The target is an endonuclease domain-containing protein from Alphaproteobacteria, or possibly one domain of it: MAEPITHERARRLRRPLSPPEARLWVRVRAHRLHGHKFRRQHPFGPYILDFYCAAAQLAVEVDGRIHDYPDRAERDRKRTRWLASQGVRVIRIAAIDVKDELDGVLAFIARVLRERLADPSVTSRRRDAPPPHYVER

Its binding site spans a helix and nearby loops, rich in positively charged arginine.

Every change is made to a 69-residue minibinder, which starts as: EFTEDEKDELEDKIETVLKKHGISPESIGFWNIDALFEEDGSPPYRQQLIDKFGKEVVEEIAAEIIKAQ

Predicted complex (target, then binder):
């Protein structure tokens, strides 16, 4: 039957977008980035994806810096590996870049979309594409 | 419950209401269609939107969501 929603997932689905997420969303929603469809706060397996384009199997996540927990990097790697196993590419964009370099962020996302859609393997599960260097910080 | 495509269409309507009232389209990011009628919270989410955007805006948007159900 329907899977029970965890309290954490329910809270994530109900929260408003952060200011940098909102800046990015208004530019990519409703097919505004080269006609591609993005969904926000999209449930996918055990995760909620910030922004997701199904045709390119591309997740775009805005990464805010947080003083934080020792296991964050491990959790991010586990999430990325699981999504990659499902054919989903994740790029992470720093919140400061959305704030200060939005046009460049959009150009980068559009480049990744174009590369993904030109790759014949994207219509099958995408197995592996190295992340851009600045997403991995 | 709305599908992801129905949410996109509702967001277009919400954006139209926001523009009609001179509110920035980036404000769409503060709206969660699924949560608008939930009564939990202190204050409830709908009241938080009323405090931020005004009652007229929230009622107009709520009416659009009700019509789509």
């Amino acid at each position: 039957m329907a899977e029970p929603i965890t309290h954490e997932r329910a809270r994530r689905l109900r929260r408003p977008l952060s200011p940098p997420e909102a800046r990015l969303w208004v530019r990519v929603r409703a097919h505004r980035l080269h006609g591609h469809k993005f969904r926000r706060q999209h449930p996918f397996g055990p995760y909620i994806l910030d922004f997701y384009c199904a045709a390119a199997q591309l997740a775009v996540e805005v990464d805010g810096r947080i003083h934080d927990y020792p296991d964050r990097a491990e959790r991010d790697r586990k999430r990325t590996r699981w999504l990659a196993s499902q054919g989903v590419r994740v790029i992470r964009i720093a919140a400061i870049d959305v704030k200060d370099e939005l046009d460049g962020v959009l150009a980068f996302i559009a480049r990744v979309l174009r590369e993904r859609l030109a790759d014949p393997s994207v219509t099958s599960r995408r197995r592996d594409a190295p992340p851009p260097h600045y997403v991995e910080r | 419950e709305f599908t992801e495509d129905e949410k996109d269409e509702l967001e277009d309507k919400i954006e139209t209401v926001l523009k009609k009232h001179g509110i920035s389209p980036e404000s769409i990011g503060f709206w969660n269609i699924d949560a608008l009628f939930e009564e939990d919270g202190s204050p409830p989410y709908r009241q938080q939107l009323i405090d931020k955007f005004g009652k007229e805006v929230v009622e107009e948007i709520a009416a659009e969501i009700i019509k789509a159900q």

The structures and binding effects described here may be plausible, but they are predictions, not measurements. Each design is compared with its parent, the best design so far.

What follows from changing aspartate 8 to isoleucine and glutamate 11 to phenylalanine in helix 1? Asp8 forms a salt bridge with target Lys37 and a backbone hydrogen bond to target Arg29. Glu11 pairs with the target's Arg29 and Arg40 and hydrogen-bonds to its Trp25.

The design scores far below the parent and has no reliable bound position. Replacing two acids with hydrophobic groups probably leaves positive charges unpartnered, though neither change can be blamed alone.

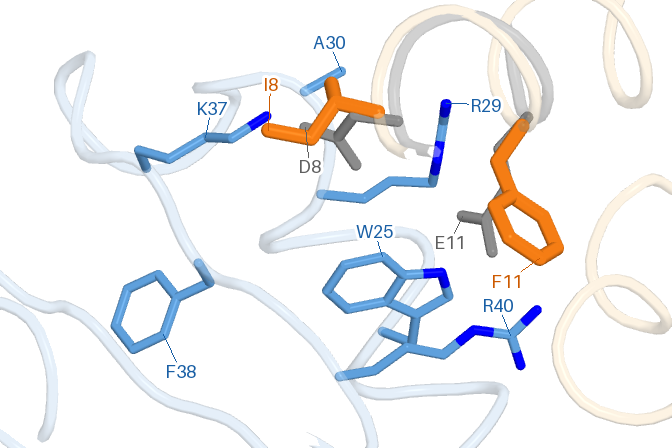
Isoleucine 8 and phenylalanine 11 are overlaid on the parent's pose near target Trp25, Arg29, Lys37 and Arg40, with old side chains gray, new ones orange and target residues blue. Each close-up shows one of several predicted models, with close polar atoms joined by dashes; some don't hold up in repeat predictions, and the text doesn't count them.

What about aspartate 8 to phenylalanine alone, putting an aromatic ring where the acid meets target Lys37?

This is expected to hurt greatly, and the binder's placement becomes uncertain. Even with Glu11 intact, a bulky, uncharged group seems ill suited to position 8.

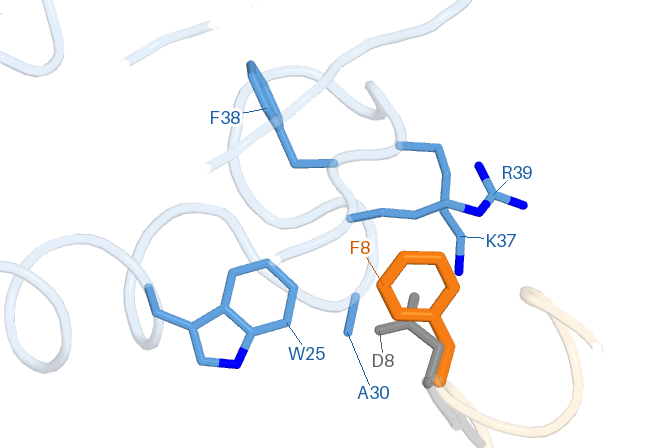
Phenylalanine 8 is overlaid on the parent's pose near target Ala30, Lys37 and Arg39.

Binder Asp5, also in helix 1, forms a salt bridge with target Arg39. How does aspartate 5 to threonine fare?

It scores about level, so the parent stays. Thr5 has no steady partner, and binder Asn32 loses its hydrogen bond to target Arg14. New contacts may compensate: binder Glu4 pairs with target Lys37, and binder Asp8 rests against target Ala30.

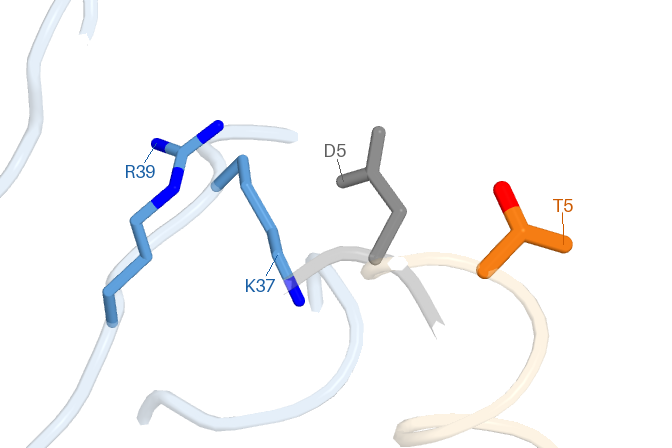
Aspartate 5 to threonine is shown with target Lys37 and Arg39.

In helix 2, the backbone of binder Gly29 hydrogen-bonds to target Leu17 and Arg40. What does glycine 29 to asparagine do?

The design scores below the parent. Asn29 lies against target Leu17 and bonds to its backbone, but the Arg40 bond disappears, as does the bond from binder Asn32 to target Arg14. A side chain may obstruct the close backbone approach that glycine allows.

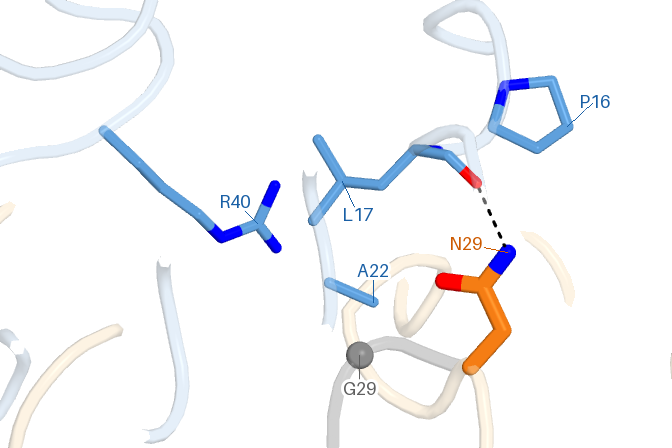
Glycine 29 to asparagine appears beside target Pro16, Leu17, Ala22 and Arg40.

How does asparagine 32 to methionine turn out, given that this loop residue leans on target Arg14 and hydrogen-bonds to its backbone?

It is expected to hurt badly, leaving no dependable model of the complex. Methionine may be too hydrophobic for this polar spot. The hydrogen bond alone is an unlikely explanation, since the Thr5 design loses it at no overall cost.

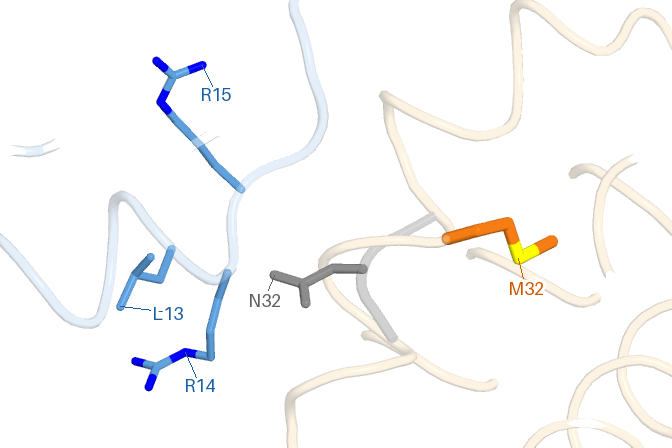
Methionine 32 is overlaid on the parent's pose near target Leu13, Arg14 and Arg15.

What if two acids are shortened, glutamate 4 to aspartate and glutamate 38 to aspartate? Glu4 rests against target Arg39, while Glu38 in helix 3 has no steady contact.

The pair is expected to make little difference and is not kept. Asp4 forms a salt bridge with target Arg39 and touches target Lys37, binder Asp8 meets target Ala30, and Asp38 remains unengaged.

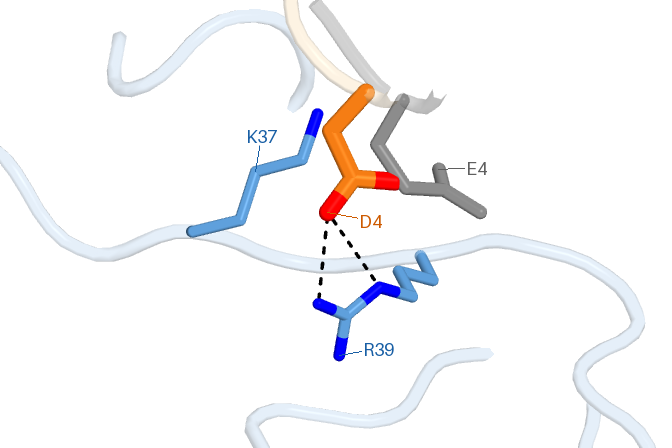
Glutamate 4 to aspartate is shown near target Lys37 and Arg39, with the parent overlaid on the new pose.

What comes of glutamate 1 to glutamine and aspartate 40 to glutamate, both in loops, plus isoleucine 66 to lysine in helix 5? None of the old residues touches the target steadily.

The design scores above the parent and replaces it. The new residues make no steady contact either, though binder Glu4 now pairs with target Lys37 and binder Asp8 meets target Ala30. The Thr5 design gains those too, so contacts do not clearly explain the result.

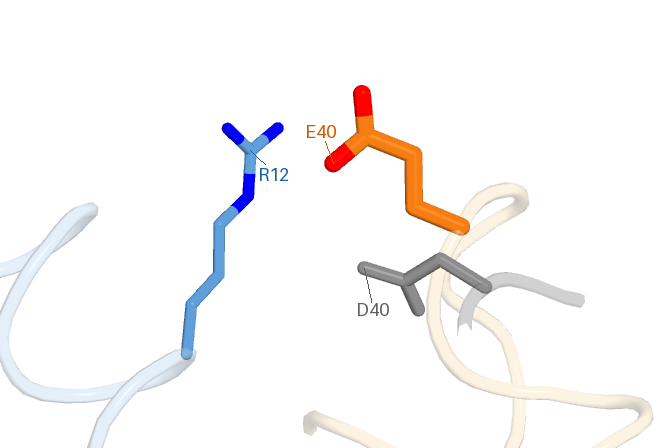
Aspartate 40 to glutamate is shown near target Arg12, with the parent overlaid on the new pose.

How do glycine 29 to glutamine and glutamate 40 to glutamine fare together? Gly29 bonds to target Leu17 and Arg40, whereas Glu40 has no steady partner.

They are expected to hurt. Gln29 bonds to both of glycine's partners and touches target Ala22 and Trp25, but the binder shifts. It gains salt bridges to target Arg39 while losing the contacts just acquired at target Lys37 and Ala30. Making room for glutamine may cost more than it returns, although that change is not isolated.

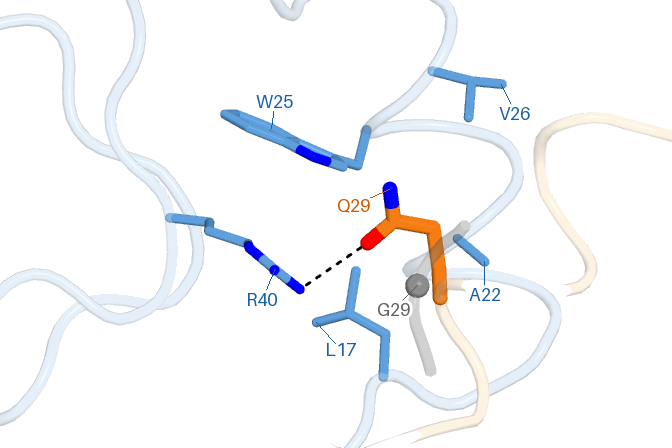
Glycine 29 to glutamine appears among target Leu17, Ala22, Trp25, Val26 and Arg40.

What about phenylalanine 2 to lysine, aspartate 8 to lysine and isoleucine 28 to glutamine? Phe2, in the opening loop, has no steady contact. Asp8 engages target Arg29, Ala30 and Lys37, and Ile28 in helix 2 grazes target Trp25, Val26, Arg29 and Arg40.

This combination scores far below the parent and cannot be placed reliably. Repulsion between binder Lys8 and target Lys37 is plausible, though the other changes may contribute.

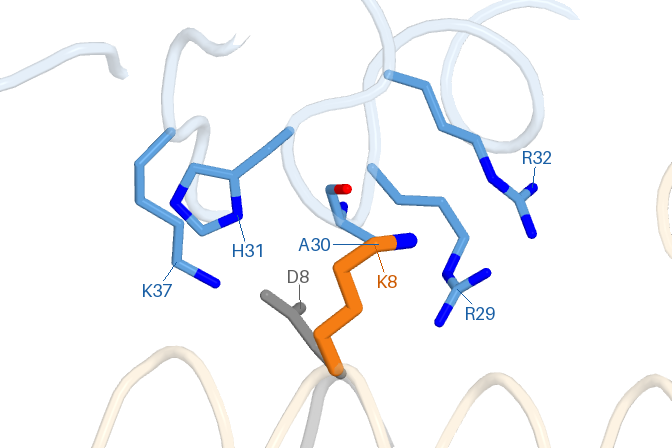
Lysine 8 is overlaid on the parent's pose near target Arg29, Ala30 and Lys37.

What happens with aspartate 8 to methionine, which swaps the partner of target Lys37 for a flexible, neutral chain?

The change is expected to hurt severely, with no trustworthy bound arrangement. Flexibility apparently cannot make up for added bulk and lost charge.

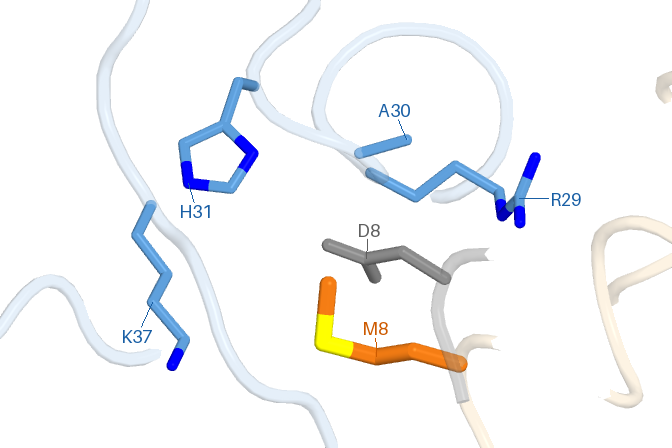
Aspartate 8 to methionine is shown with target Arg29, Ala30, His31 and Lys37.

How does the binder respond to glycine 29 to serine, tryptophan 31 to asparagine and asparagine 32 to isoleucine? Gly29 bonds to target Leu17 and Arg40. In the following loop, Trp31 makes a backbone hydrogen bond to target Arg40, and Asn32 brushes target Arg14 and Arg40.

It scores far below the parent. The binder shifts, none of the new residues holds a steady contact, and its Glu11 stops resting on target Trp25. This stretch probably helps anchor the binder.

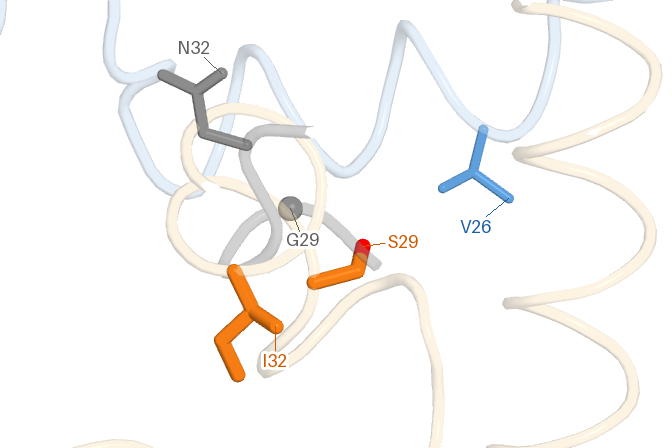
Serine 29 and isoleucine 32 are shown with target Val26, with the parent overlaid on the new pose.

What does aspartate 8 to alanine do, leaving just a methyl group where the acid meets target Arg29, Ala30 and Lys37?

It is expected to hurt, though less than the larger replacements. Ala8 only skims target Arg29, and binder Glu4 loses its contacts while binder Asp5 takes up target Lys37. That substitute salt bridge, or alanine's small size, may soften the loss.

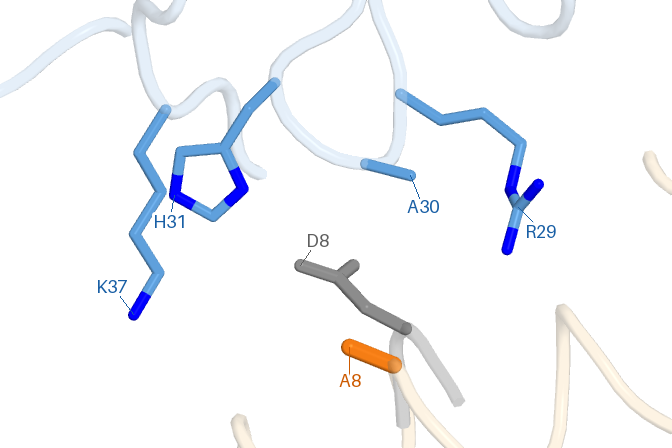
Aspartate 8 to alanine appears beside target Arg29, Ala30, His31 and Lys37.

Binder Glu4 touches target Lys37 and Arg39 in the parent, forming a salt bridge with the lysine. How does glutamate 4 to aspartate fare alone?

It is expected to help and is carried forward. Asp4 still touches Lys37 but moves its salt bridge to Arg39, which the shorter acid may meet more favorably. The earlier level result involves a different parent and an accompanying change, so context may matter.

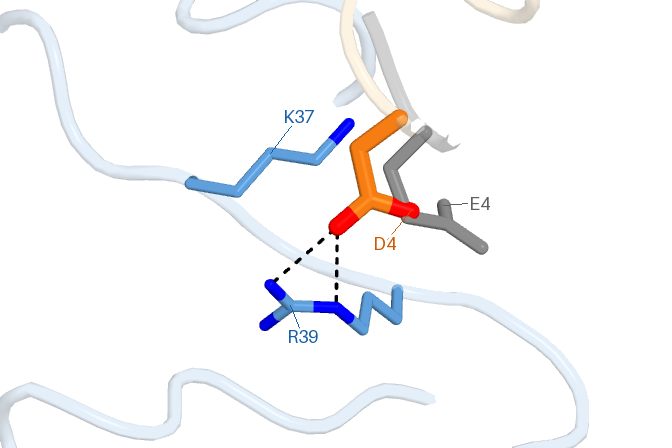
Glutamate 4 to aspartate is shown with target Lys37 and Arg39.

What follows from aspartate 4 to tyrosine, glutamate 26 to tryptophan and alanine 35 to glutamine? Asp4 pairs with target Arg39, Glu26 in helix 2 pairs with target Arg23, and Ala35 in helix 3 touches target Arg14.

The design scores far below the parent, with no credible placement. Trading salt-bridging acids for large aromatics is a likely cause, but the individual effects cannot be separated.

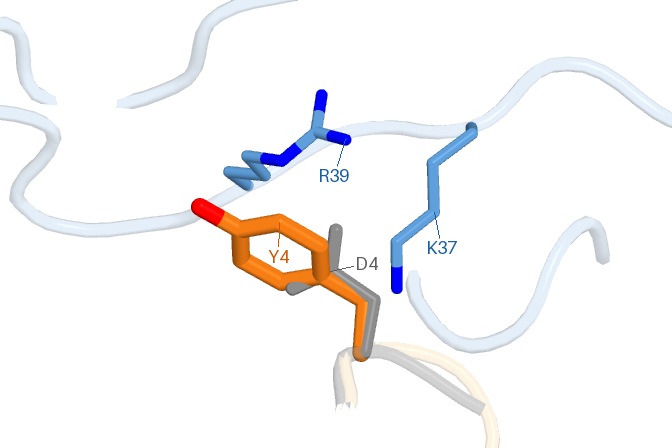
Tyrosine 4 is overlaid on the parent's pose near target Lys37 and Arg39.

What about threonine 16 to alanine in helix 1 and phenylalanine 37 to leucine in helix 3, where neither old residue steadily contacts the target?

Together they score above the parent, and both are kept. Neither new residue engages the target, but binder Asn32 gains a hydrogen bond to target Gln41. Alanine and leucine both favor helices, so the benefit may come indirectly through the binder's fold.

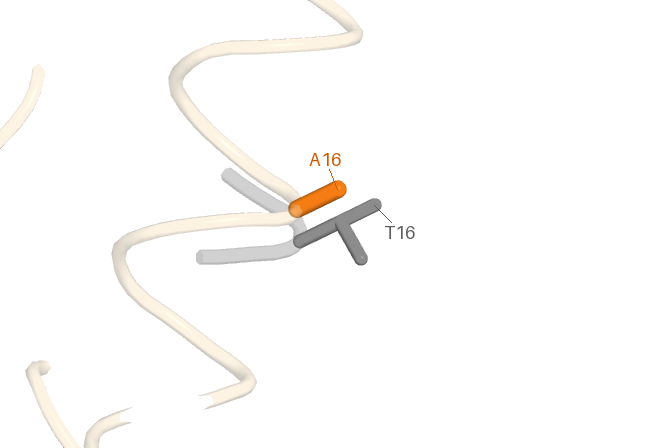
Threonine 16 to alanine is shown, with no target residue close enough to draw.

How do leucine 18 to tyrosine, glycine 29 to asparagine and tryptophan 31 to glutamine fare? Leu18 in helix 1 has no steady contact, Gly29 bonds to target Leu17 and Arg40, and Trp31 lightly touches that arginine.

They are expected to hurt greatly, and the bound position is unresolved. Asn29 scores below glycine on its own, so it probably contributes here.

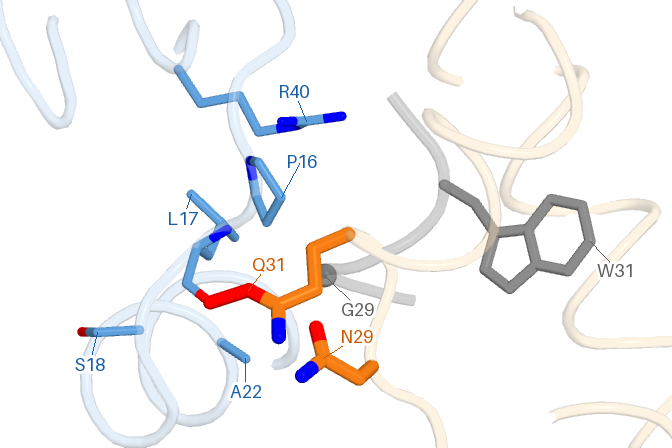
Asparagine 29 and glutamine 31 appear with target Pro16, Leu17, Ala22 and Arg40.

The best design overall carries Gln1, Asp4, Ala16, Leu37, Glu40 and Lys66. It scores far above the start and has a confidently predicted interface: QFTDDEKDELEDKIEAVLKKHGISPESIGFWNIDALLEEEGSPPYRQQLIDKFGKEVVEEIAAEIKKAQ

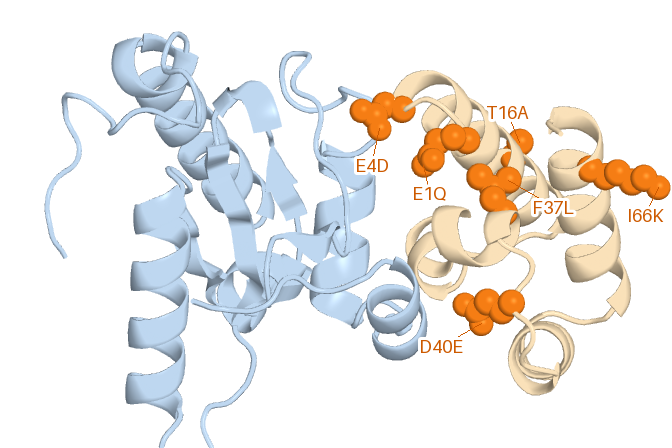
The whole final complex shows the target in pale blue, the binder in pale orange and side chains that differ from the start as orange spheres.

The predictions favor a binder that meets this positive site with acids. Along helix 1, Asp4 pairs with target Arg39, Asp8 with target Lys37, Glu11 with target Arg29 and Arg40, and Asp12 and Glu15 with target Arg29 and Arg32. Glu11 also engages target Trp25, and Glu26 in helix 2 pairs with target Arg23. Single changes support aspartate at positions 4 and 8, while the case for the other acids rests mainly on modelled contacts.

The models also favor glycine at binder position 29, where the backbone bonds to target Leu17 and Arg40. Nearby, binder Phe30 rests on target Pro16, and the polar Asn32 reaches target Gln41. Changes away from the interface can be worth exploring, but the predictions argue against neutral or positive residues at position 8, especially bulky ones, added side chains at 29, and hydrophobic residues at 32.